Designing a minibinder against a bacterial short-chain alcohol dehydrogenase

Target, a bacterial short-chain alcohol dehydrogenase: MSKTVMITGAGSGFGKAASIALAERGHHVIATTETDAHVEELRAEAPELQVERIDITNAQDIEKVAAWEVDVLINNAGVGQTGPLADVPMERVRRTFEVNVFGTLAVTQAVVKGMATRGSGRIIIVSSIAGVAVAPTFGPYAMTKHALQAMGKAMRAELAPLGIDVTLLNPGPYQTGFNDRMADSMWEWFGAESVNAPATDVFKMISGFVTTGQMDPAEVVQRMVELTEAETTNESNFVPHELEAQLTGRTS

Starting binder: VVIKSGGRLWKVKFKKEKLDDGTIKRTINIYQRRMTPDDLDDDVDENDTSGHRLIEIVMFWKEN

A model of the two together, with the target as the first chain:
Amino acid sequence: MSKTVMITGAGSGFGKAASIALAERGHHVIATTETDAHVEELRAEAPELQVERIDITNAQDIEKVAAWEVDVLINNAGVGQTGPLADVPMERVRRTFEVNVFGTLAVTQAVVKGMATRGSGRIIIVSSIAGVAVAPTFGPYAMTKHALQAMGKAMRAELAPLGIDVTLLNPGPYQTGFNDRMADSMWEWFGAESVNAPATDVFKMISGFVTTGQMDPAEVVQRMVELTEAETTNESNFVPHELEAQLTGRTS
Amino acid sequence: VVIKSGGRLWKVKFKKEKLDDGTIKRTINIYQRRMTPDDLDDDVDENDTSGHRLIEIVMFWKEN
Repeated sequence: MSKTVMITGAGSGFGKAASIALAERGHHVIATTETDAHVEELRAEAPELQVERIDITNAQDIEKVAAWEVDVLINNAGVGQTGPLADVPMERVRRTFEVNVFGTLAVTQAVVKGMATRGSGRIIIVSSIAGVAVAPTFGPYAMTKHALQAMGKAMRAELAPLGIDVTLLNPGPYQTGFNDRMADSMWEWFGAESVNAPATDVFKMISGFVTTGQMDPAEVVQRMVELTEAETTNESNFVPHELEAQLTGRTS
Repeated sequence: VVIKSGGRLWKVKFKKEKLDDGTIKRTINIYQRRMTPDDLDDDVDENDTSGHRLIEIVMFWKEN
């Protein structure tokens, strides 16, 4: 019943709340975050957690992960970047891919080796509704979340014969601060010399539209707990569940 | 809402509807065309979208 659960991006938002919730249910939680400040803060708030400083983009940190025996990995770490694709600085796109895609794959590869040896394990990949749908200005973020859909689907098929389950979690817009920071990121560089400058005021309205429609994150946290403990999983899980039909035309 | 910006006339409409499964469908429709000199008039009809290109953005939300 008790499992060892590793969660990336556990310093805030879903990852922090899920770490606490899973520990309260009697699991051994390895909560990872990328800064010493987040490590210290989380240890003070939730002393029952095993808190580790892991930057998933750092190869030496990834080597530390390989030594852990993990039953369930929750790939929750991520960063957001908005802006029209014709204008967004390439360095910001590269950074978003570095964390969301390359870092996620790297930490998963490290954990999977032990799971394959034991013939059991589960990988939960936190993607997004941005992994199946795209709105103007969300291209940089959505590209990375679409890549995670492909990663999850490929790995689910490849790892099933090894006794390893892989499942995608696709949250809608939830109030964690993440979406607000992502919406702000575009405005750190977008301006009068941008190709899309004629649409500036409209893009501001889109930012406001997205950030005012955010839901209570408790539903996503509960779903992370359920996916950790479930006997079997669907390939993809939307939160709220009703979004699957609306965004994909499929029902599960 | 009418926005006159970047040599373009934008008409932005918001719609919100509750679906049978309890989700809220939020839509922003962005109608856009090139401005003309006459568009500087304060009487621009927000509801006349003839000749505009439409960009539709849909988001889903649940109030529970």

All structures and binding outcomes described here are computed predictions, and none has been measured.

1. In the starting binder, our first reference, Phe14 rests against target Met205 and Phe209. What does adding a hydroxyl through p.Phe14Tyr do? Prediction: The mutation is predicted to weaken binding, so the reference stays. The variant cannot be placed on the target with confidence, but a plausible reason is that a polar group is costly to bury among these nonpolar side chains.

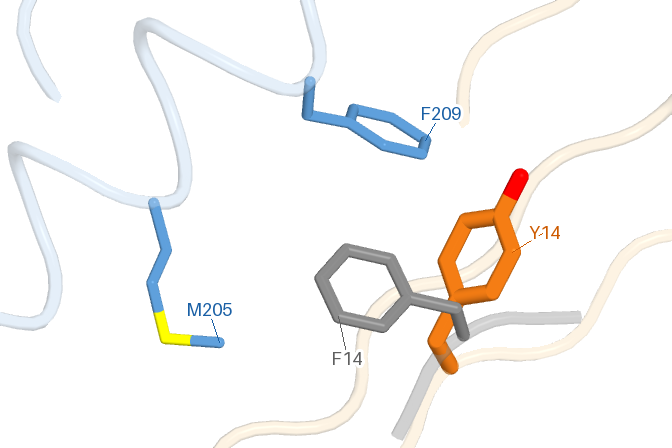
Binder mutation p.Phe14Tyr, with the old side chain in gray, the new one in orange, and target Met205 and Phe209 in blue. The close-ups each come from a single predicted structure, whose polar contacts are dashed; the text goes by what most predictions agree on, which may be fewer bonds.

2. Binder Met59 lies against target Pro173, Phe209 and Val210. How does an aromatic ring fare there, with p.Met59Tyr? Prediction: Weaker binding is predicted, and Met59 stays. No reliable bound arrangement emerges. Tyrosine may be too bulky or too polar for the space that the flexible methionine occupies.

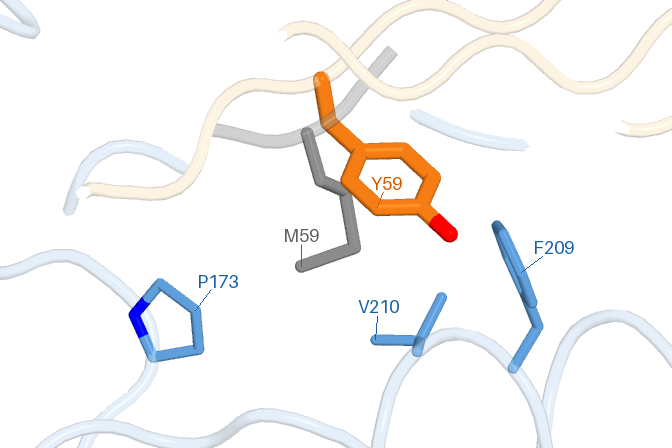
Binder mutation p.Met59Tyr beside target Pro173, Phe209 and Val210.

3. Binder Ile57 touches target Pro136 and Ile206. What follows when p.Ile57Glu introduces a negative charge? Prediction: Binding is predicted to weaken, and the variant is dropped. Its position on the target is uncertain. Glutamate would probably have to shed water against a hydrophobic patch that offers little in return.

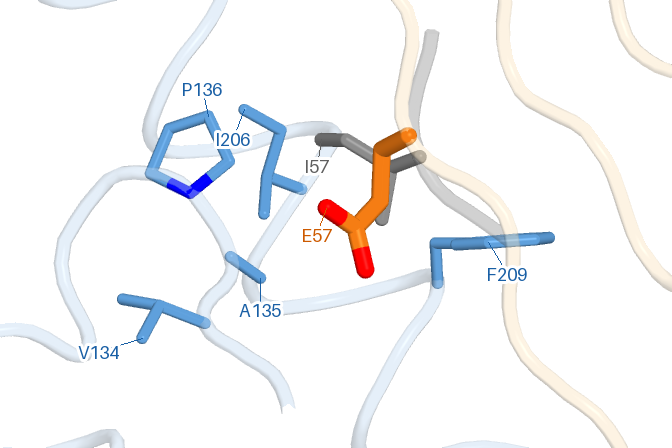
Binder mutation p.Ile57Glu with target Val134, Ala135, Pro136, Ile206 and Phe209.

4. Binder Ile30 meets Val202 and Ile206 on a target helix. Does p.Ile30Met, which keeps the position nonpolar, make a difference? Prediction: It is predicted to weaken binding, so Ile30 remains. The modelled complex is too uncertain to show new contacts. Shape may matter here, with compact, branched isoleucine fitting better than a longer, more mobile chain.

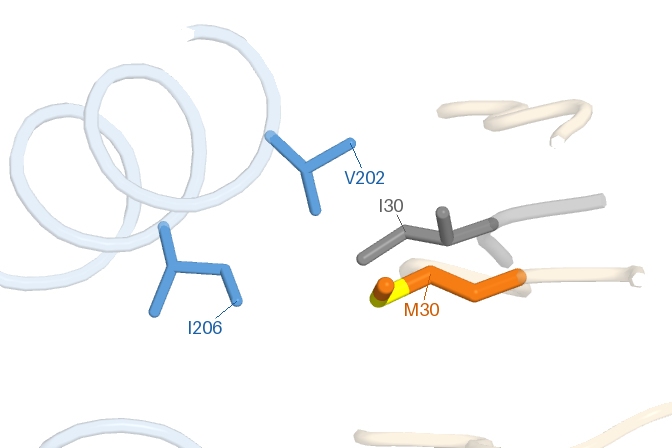
Binder mutation p.Ile30Met next to target Val202 and Ile206.

5. Binder Thr23 sits against target Glu242. What comes of exchanging one small polar residue for another, with p.Thr23Asn? Prediction: The exchange is predicted to weaken binding and is set aside. There is no dependable placement to inspect. Threonine suits beta strands better than asparagine does, so the cost may lie in the binder's own third strand.

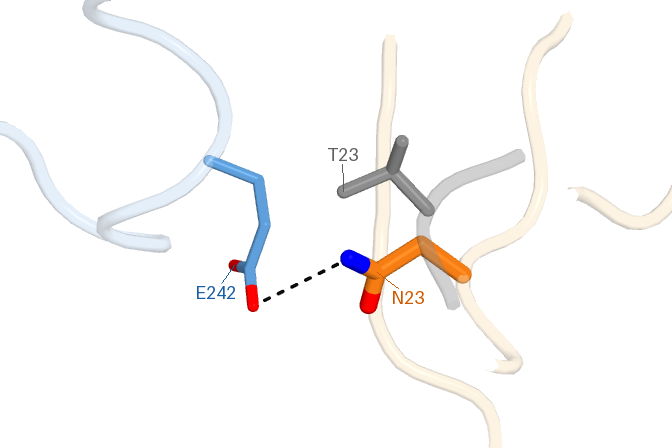
Binder mutation p.Thr23Asn near target Glu242.

6. On the binder's fourth strand, Trp61 contacts Gly213 and Met215 in a target loop. What happens with the much smaller side chain of p.Trp61Thr? Prediction: This mutation is predicted to strengthen binding greatly, and the variant becomes the reference. Thr61 keeps target Met215 and trades Gly213 for Pro173. Binder Arg26 now touches target Thr212 and hydrogen bonds to its backbone, while binder Val1 leaves target Met205. Removing the large ring probably lets the binder's sheet settle closer to the loop.

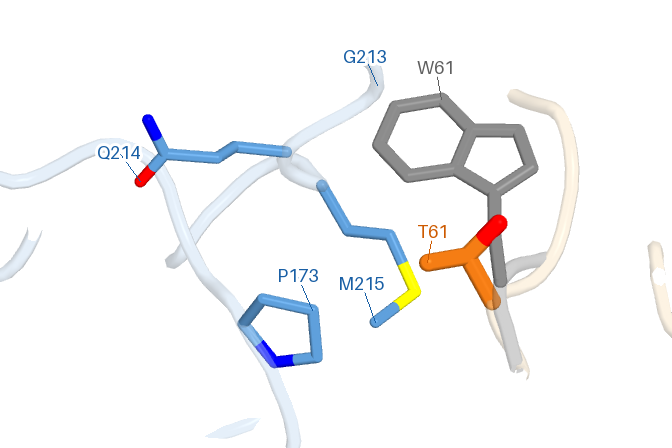
Binder mutation p.Trp61Thr among target Pro173, Gly213, Gln214 and Met215.

7. Binder Phe60 leans on Leu243, Gln246 and Leu247 in another target helix. What is the effect of removing its ring through p.Phe60Leu? Prediction: Predicted binding is about the same, and the reference keeps Phe60. Leucine reaches the same target residues, although binder Thr23 loses contact with target Glu242. An aliphatic side chain appears sufficient for this patch.

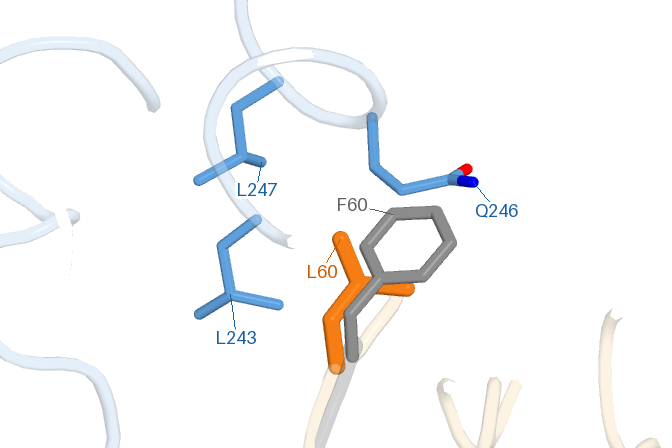
Binder mutation p.Phe60Leu facing target Leu243, Gln246 and Leu247.

8. Gln32, on the binder's third strand, makes no lasting contact with the target. Does p.Gln32Tyr matter? Prediction: Binding is predicted to strengthen, making this the new reference. Tyr32 has no lasting target contact either, though binder Val1 returns to target Met205. The contacts do not clearly explain the gain; tyrosine might steady the strand.

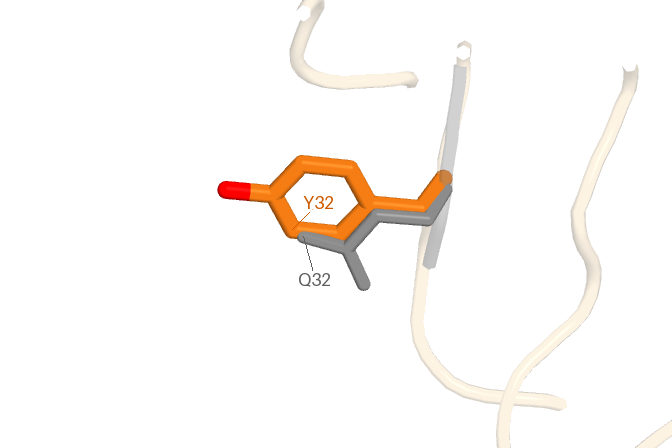
Binder mutation p.Gln32Tyr, with no target residue near enough to be drawn.

9. The binder's last residue, Asn64, touches target Met215 and Asp216 and hydrogen bonds to the Asp216 backbone. How does the hydrophobic replacement p.Asn64Phe compare? Prediction: It is predicted to weaken binding, and Asn64 is retained. Phe64 touches only Met215, and binder Thr61 loses target Pro173. The ring probably fails to make up for the lost hydrogen bond.

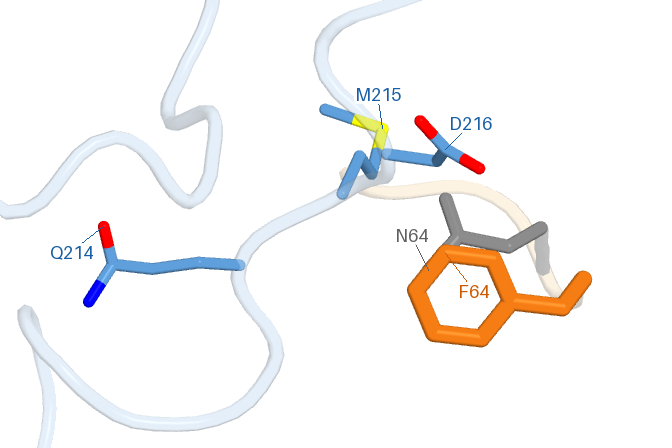
Binder mutation p.Asn64Phe beside target Gln214, Met215 and Asp216.

10. Binder Ile3 contacts target Asp201, and binder Ile28 contacts target Phe209. What results from combining p.Ile3Tyr with p.Ile28Val? Prediction: Together they are predicted to weaken binding, so neither is kept. Tyr3 stays on Asp201, and Val28 touches target Met205 as well as Phe209. Binder Ile57 also gains Phe209, while binder Val1 loses Met205. These shifts give no clear explanation, and the loss cannot be assigned to either mutation alone.

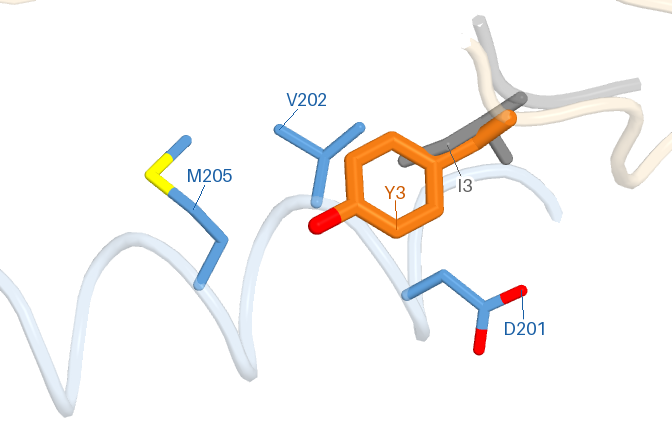
Binder mutation p.Ile3Tyr with target Asp201, Val202 and Met205.

11. Binder Met59 still touches target Pro173, Phe209 and Val210. What does a shorter, branched chain do, with p.Met59Ile? Prediction: Little change in binding is predicted, and the reference stands. Ile59 keeps Phe209 and Val210 but no longer reaches Pro173. Set beside the tyrosine variant, this suggests that a modest nonpolar side chain matters more than reaching the proline.

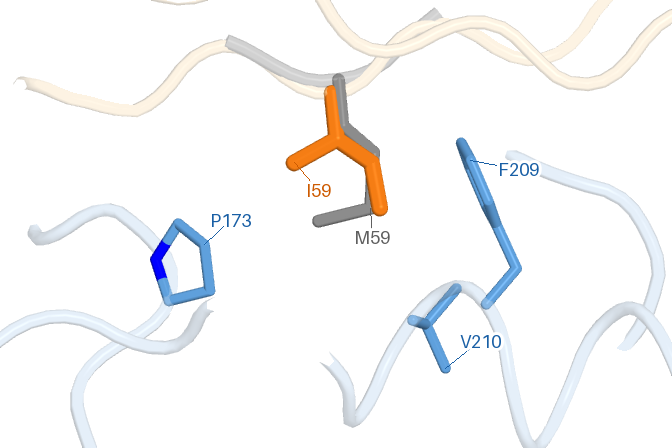
Binder mutation p.Met59Ile near target Pro173, Phe209 and Val210.

12. Binder Phe60 spans target Leu243, Gln246 and Leu247. How does binding respond when p.Phe60Val goes smaller than leucine? Prediction: Modelled binding stays about level, so Phe60 remains. Val60 keeps Leu243 and Gln246 but misses Leu247. Binder Lys62 moves its salt bridge from target Glu242 to Glu219. Binder Ile55 and Ile57 gain target Pro136 and Phe209 respectively, while binder Met59 loses target Val210. The gains and losses may cancel.

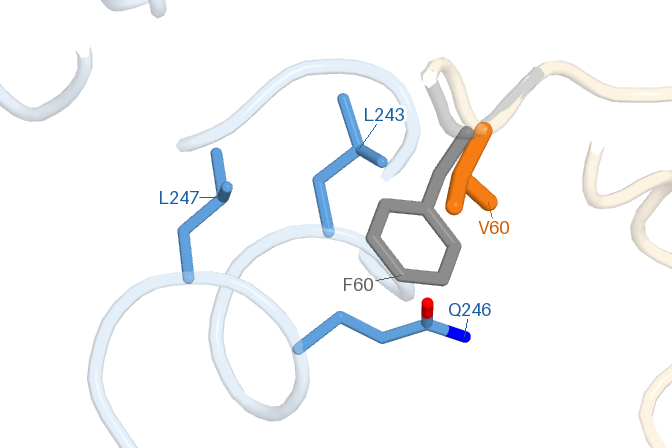
Binder mutation p.Phe60Val alongside target Leu243, Gln246 and Leu247.

13. Ile28, on the binder's third strand, touches only target Phe209. What does the longer, unbranched chain of p.Ile28Met do? Prediction: The mutation is predicted to strengthen binding and enters the reference. Met28 contacts target Met205, Ile206 and Phe209, and binder Ile57 also picks up Phe209. Methionine's reach and flexibility probably let it fill space along the hydrophobic face of this helix.

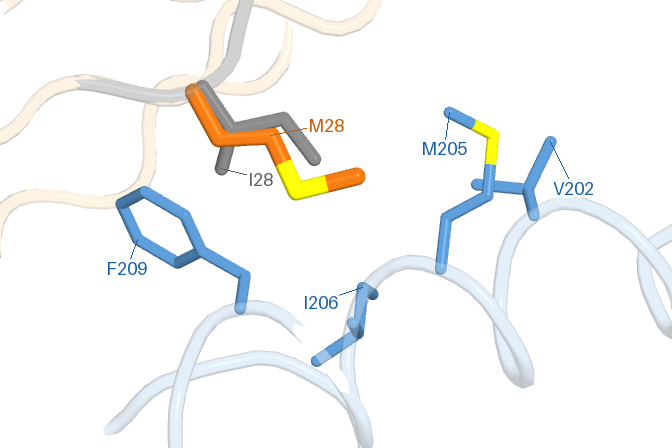
Binder mutation p.Ile28Met with target Val202, Met205, Ile206 and Phe209.

14. Binder Arg8 only grazes target Pro198, while binder Phe60 rests on target Leu243, Gln246 and Leu247. What happens when p.Arg8Ile is paired with p.Phe60Leu? Prediction: The pair is predicted to strengthen binding, and both mutations join the reference. Each new side chain has the same neighbours as the old one. Binder Trp10 gains a hydrogen bond to the Pro198 backbone, while binder Asp21 loses its hydrogen bond to Gln246 and binder Thr23 eases away from target Glu242. Leu60 alone was neutral earlier, which hints at a role for Ile8, but that mutation is not tested separately.

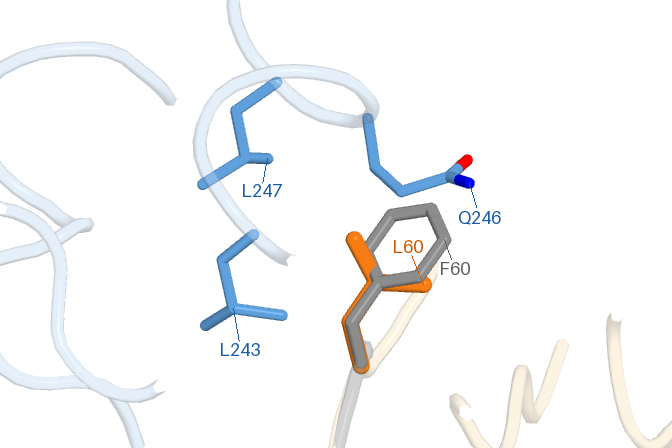
Binder mutation p.Phe60Leu beside target Leu243, Gln246 and Leu247.

15. Binder Trp10 hydrogen bonds to the backbone of target Pro198 and covers Ala199 and Val202, while binder Thr61 touches target Pro173 and Met215. How do p.Trp10Tyr and p.Thr61Met fare together? Prediction: Binding is predicted to weaken sharply, and both are discarded. Tyr10 keeps the nonpolar contacts without the hydrogen bond, and Met61 touches only target Gly213. Binder Asp21, Leu60 and Lys62 lose target Glu242, Leu247 and Pro240 respectively. The missing bond could contribute, as could renewed bulk at position 61, but their effects cannot be separated.

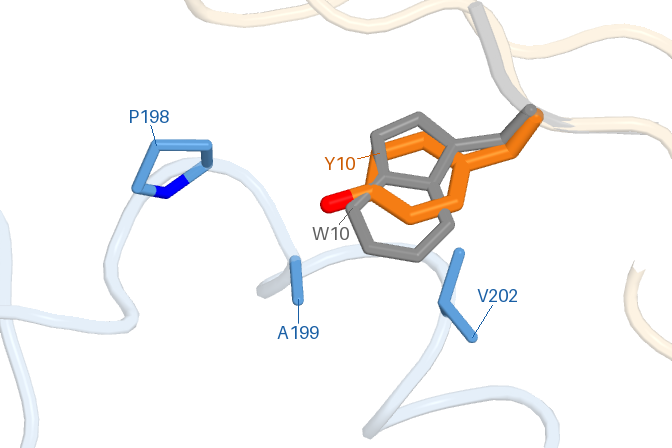
Binder mutation p.Trp10Tyr near target Pro198, Ala199 and Val202.

16. Binder Thr23 now just brushes target Glu242 and Leu243. What does a positive charge do here, with p.Thr23Arg? Prediction: Weaker binding is predicted, so Thr23 stays. Arg23 lies against Glu242 without forming a salt bridge. Binder Lys62 loses its close packing with Glu242 and gains a salt bridge to target Glu219, while binder Leu60 and Thr61 lose target Leu247 and Pro173 respectively. The long arginine may disturb the neighbouring strand's fit, and, like asparagine, it lacks threonine's strand-favoring branch.

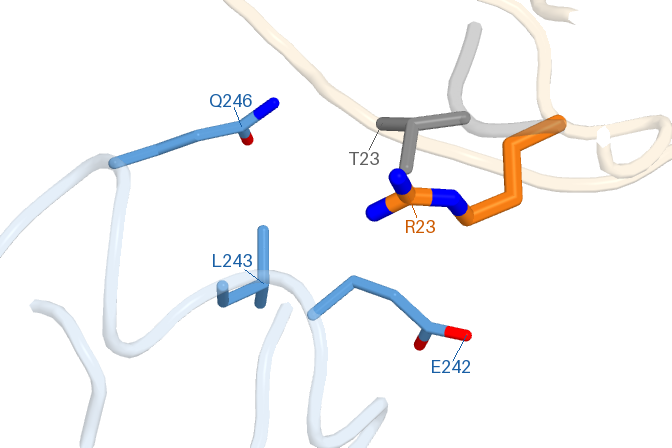
Binder mutation p.Thr23Arg with target Glu242, Leu243 and Gln246.

17. Binder Met59 continues to contact target Pro173, Phe209 and Val210. What comes of trimming it with p.Met59Val? Prediction: Binding is predicted to be essentially unchanged, and the reference keeps Met59. Like isoleucine, valine holds Phe209 and Val210 and gives up Pro173, again suggesting that this position need not reach the proline.

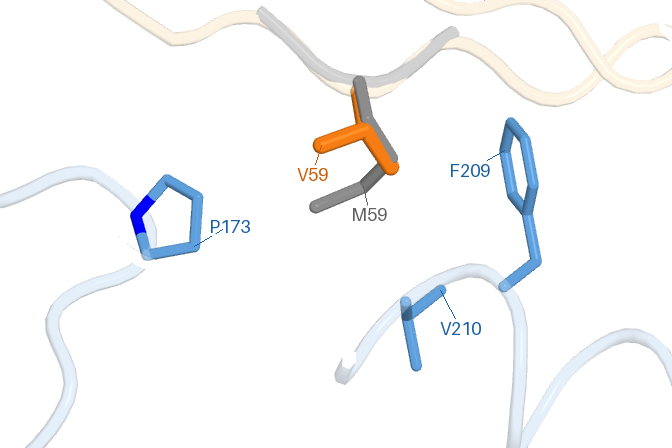
Binder mutation p.Met59Val next to target Pro173, Phe209 and Val210.

18. Binder Met28 lies across target Met205, Ile206 and Phe209. How does the aromatic side chain of p.Met28Tyr suit this surface? Prediction: It is predicted to weaken binding greatly, and Met28 stays. Tyr28 keeps Ile206 and Phe209 but loses Met205. Binder Phe14 comes away from Met205 and Phe209, and binder Arg26 loses its hydrogen bond to the Phe209 backbone. Binder Asp21, Thr23 and Lys62 gain contacts with target Gln246, Glu242 and Glu219 respectively, but these apparently do not compensate. The rigid ring probably pushes its neighbours off the helix.

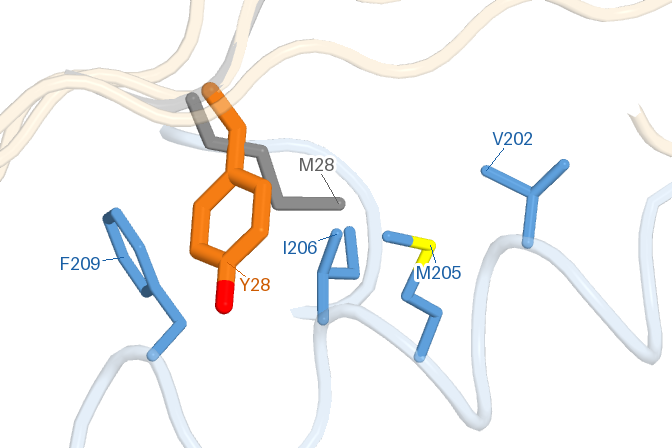
Binder mutation p.Met28Tyr among target Val202, Met205, Ile206 and Phe209.

The best design overall is variant 14, which carries p.Arg8Ile, p.Ile28Met, p.Gln32Tyr, p.Phe60Leu and p.Trp61Thr. It is predicted to bind far more strongly than the starting binder, and its interface is modelled with confidence.

Final binder: VVIKSGGILWKVKFKKEKLDDGTIKRTMNIYYRRMTPDDLDDDVDENDTSGHRLIEIVMLTKEN

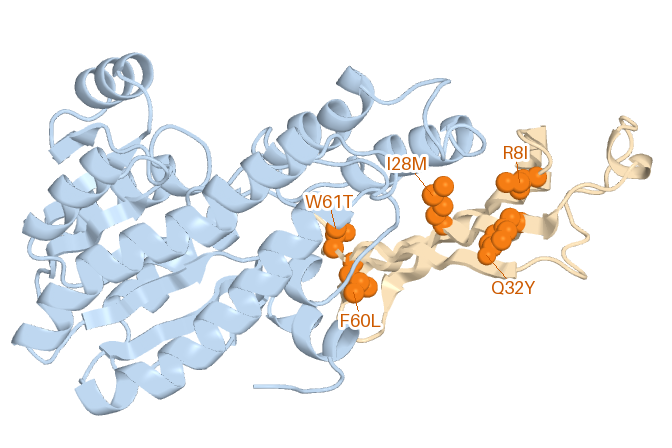
The whole final complex, with the target in pale blue, the binder in pale orange, and side chains that differ from the start as orange spheres.

The predictions favor a binder whose strands lay closely fitting nonpolar side chains against the target helix bearing Val202, Met205, Ile206, Phe209 and Val210. On the binder, that means phenylalanine at 14, flexible methionine at 28, and isoleucine at 30 and 57. Position 59 accepts methionine, isoleucine or valine, and position 60, facing the target helix around Leu243, accepts phenylalanine, leucine or valine. At 61, beside target Pro173 and Met215, small threonine is strongly preferred to tryptophan.

Around this core, the favored design hydrogen bonds to the target backbone, from binder Ser5 and Trp10 to Pro198 and from binder Arg26 to Phe209 and Thr212, while binder Lys62 forms a salt bridge with target Glu242. The predictions also favor keeping binder Thr23 and Asn64 and adopting Tyr32, along with Ile8 in the company of Leu60. They argue against tyrosine at binder positions 14, 28 and 59, a negative charge at 57, and added bulk that displaces neighbouring contacts.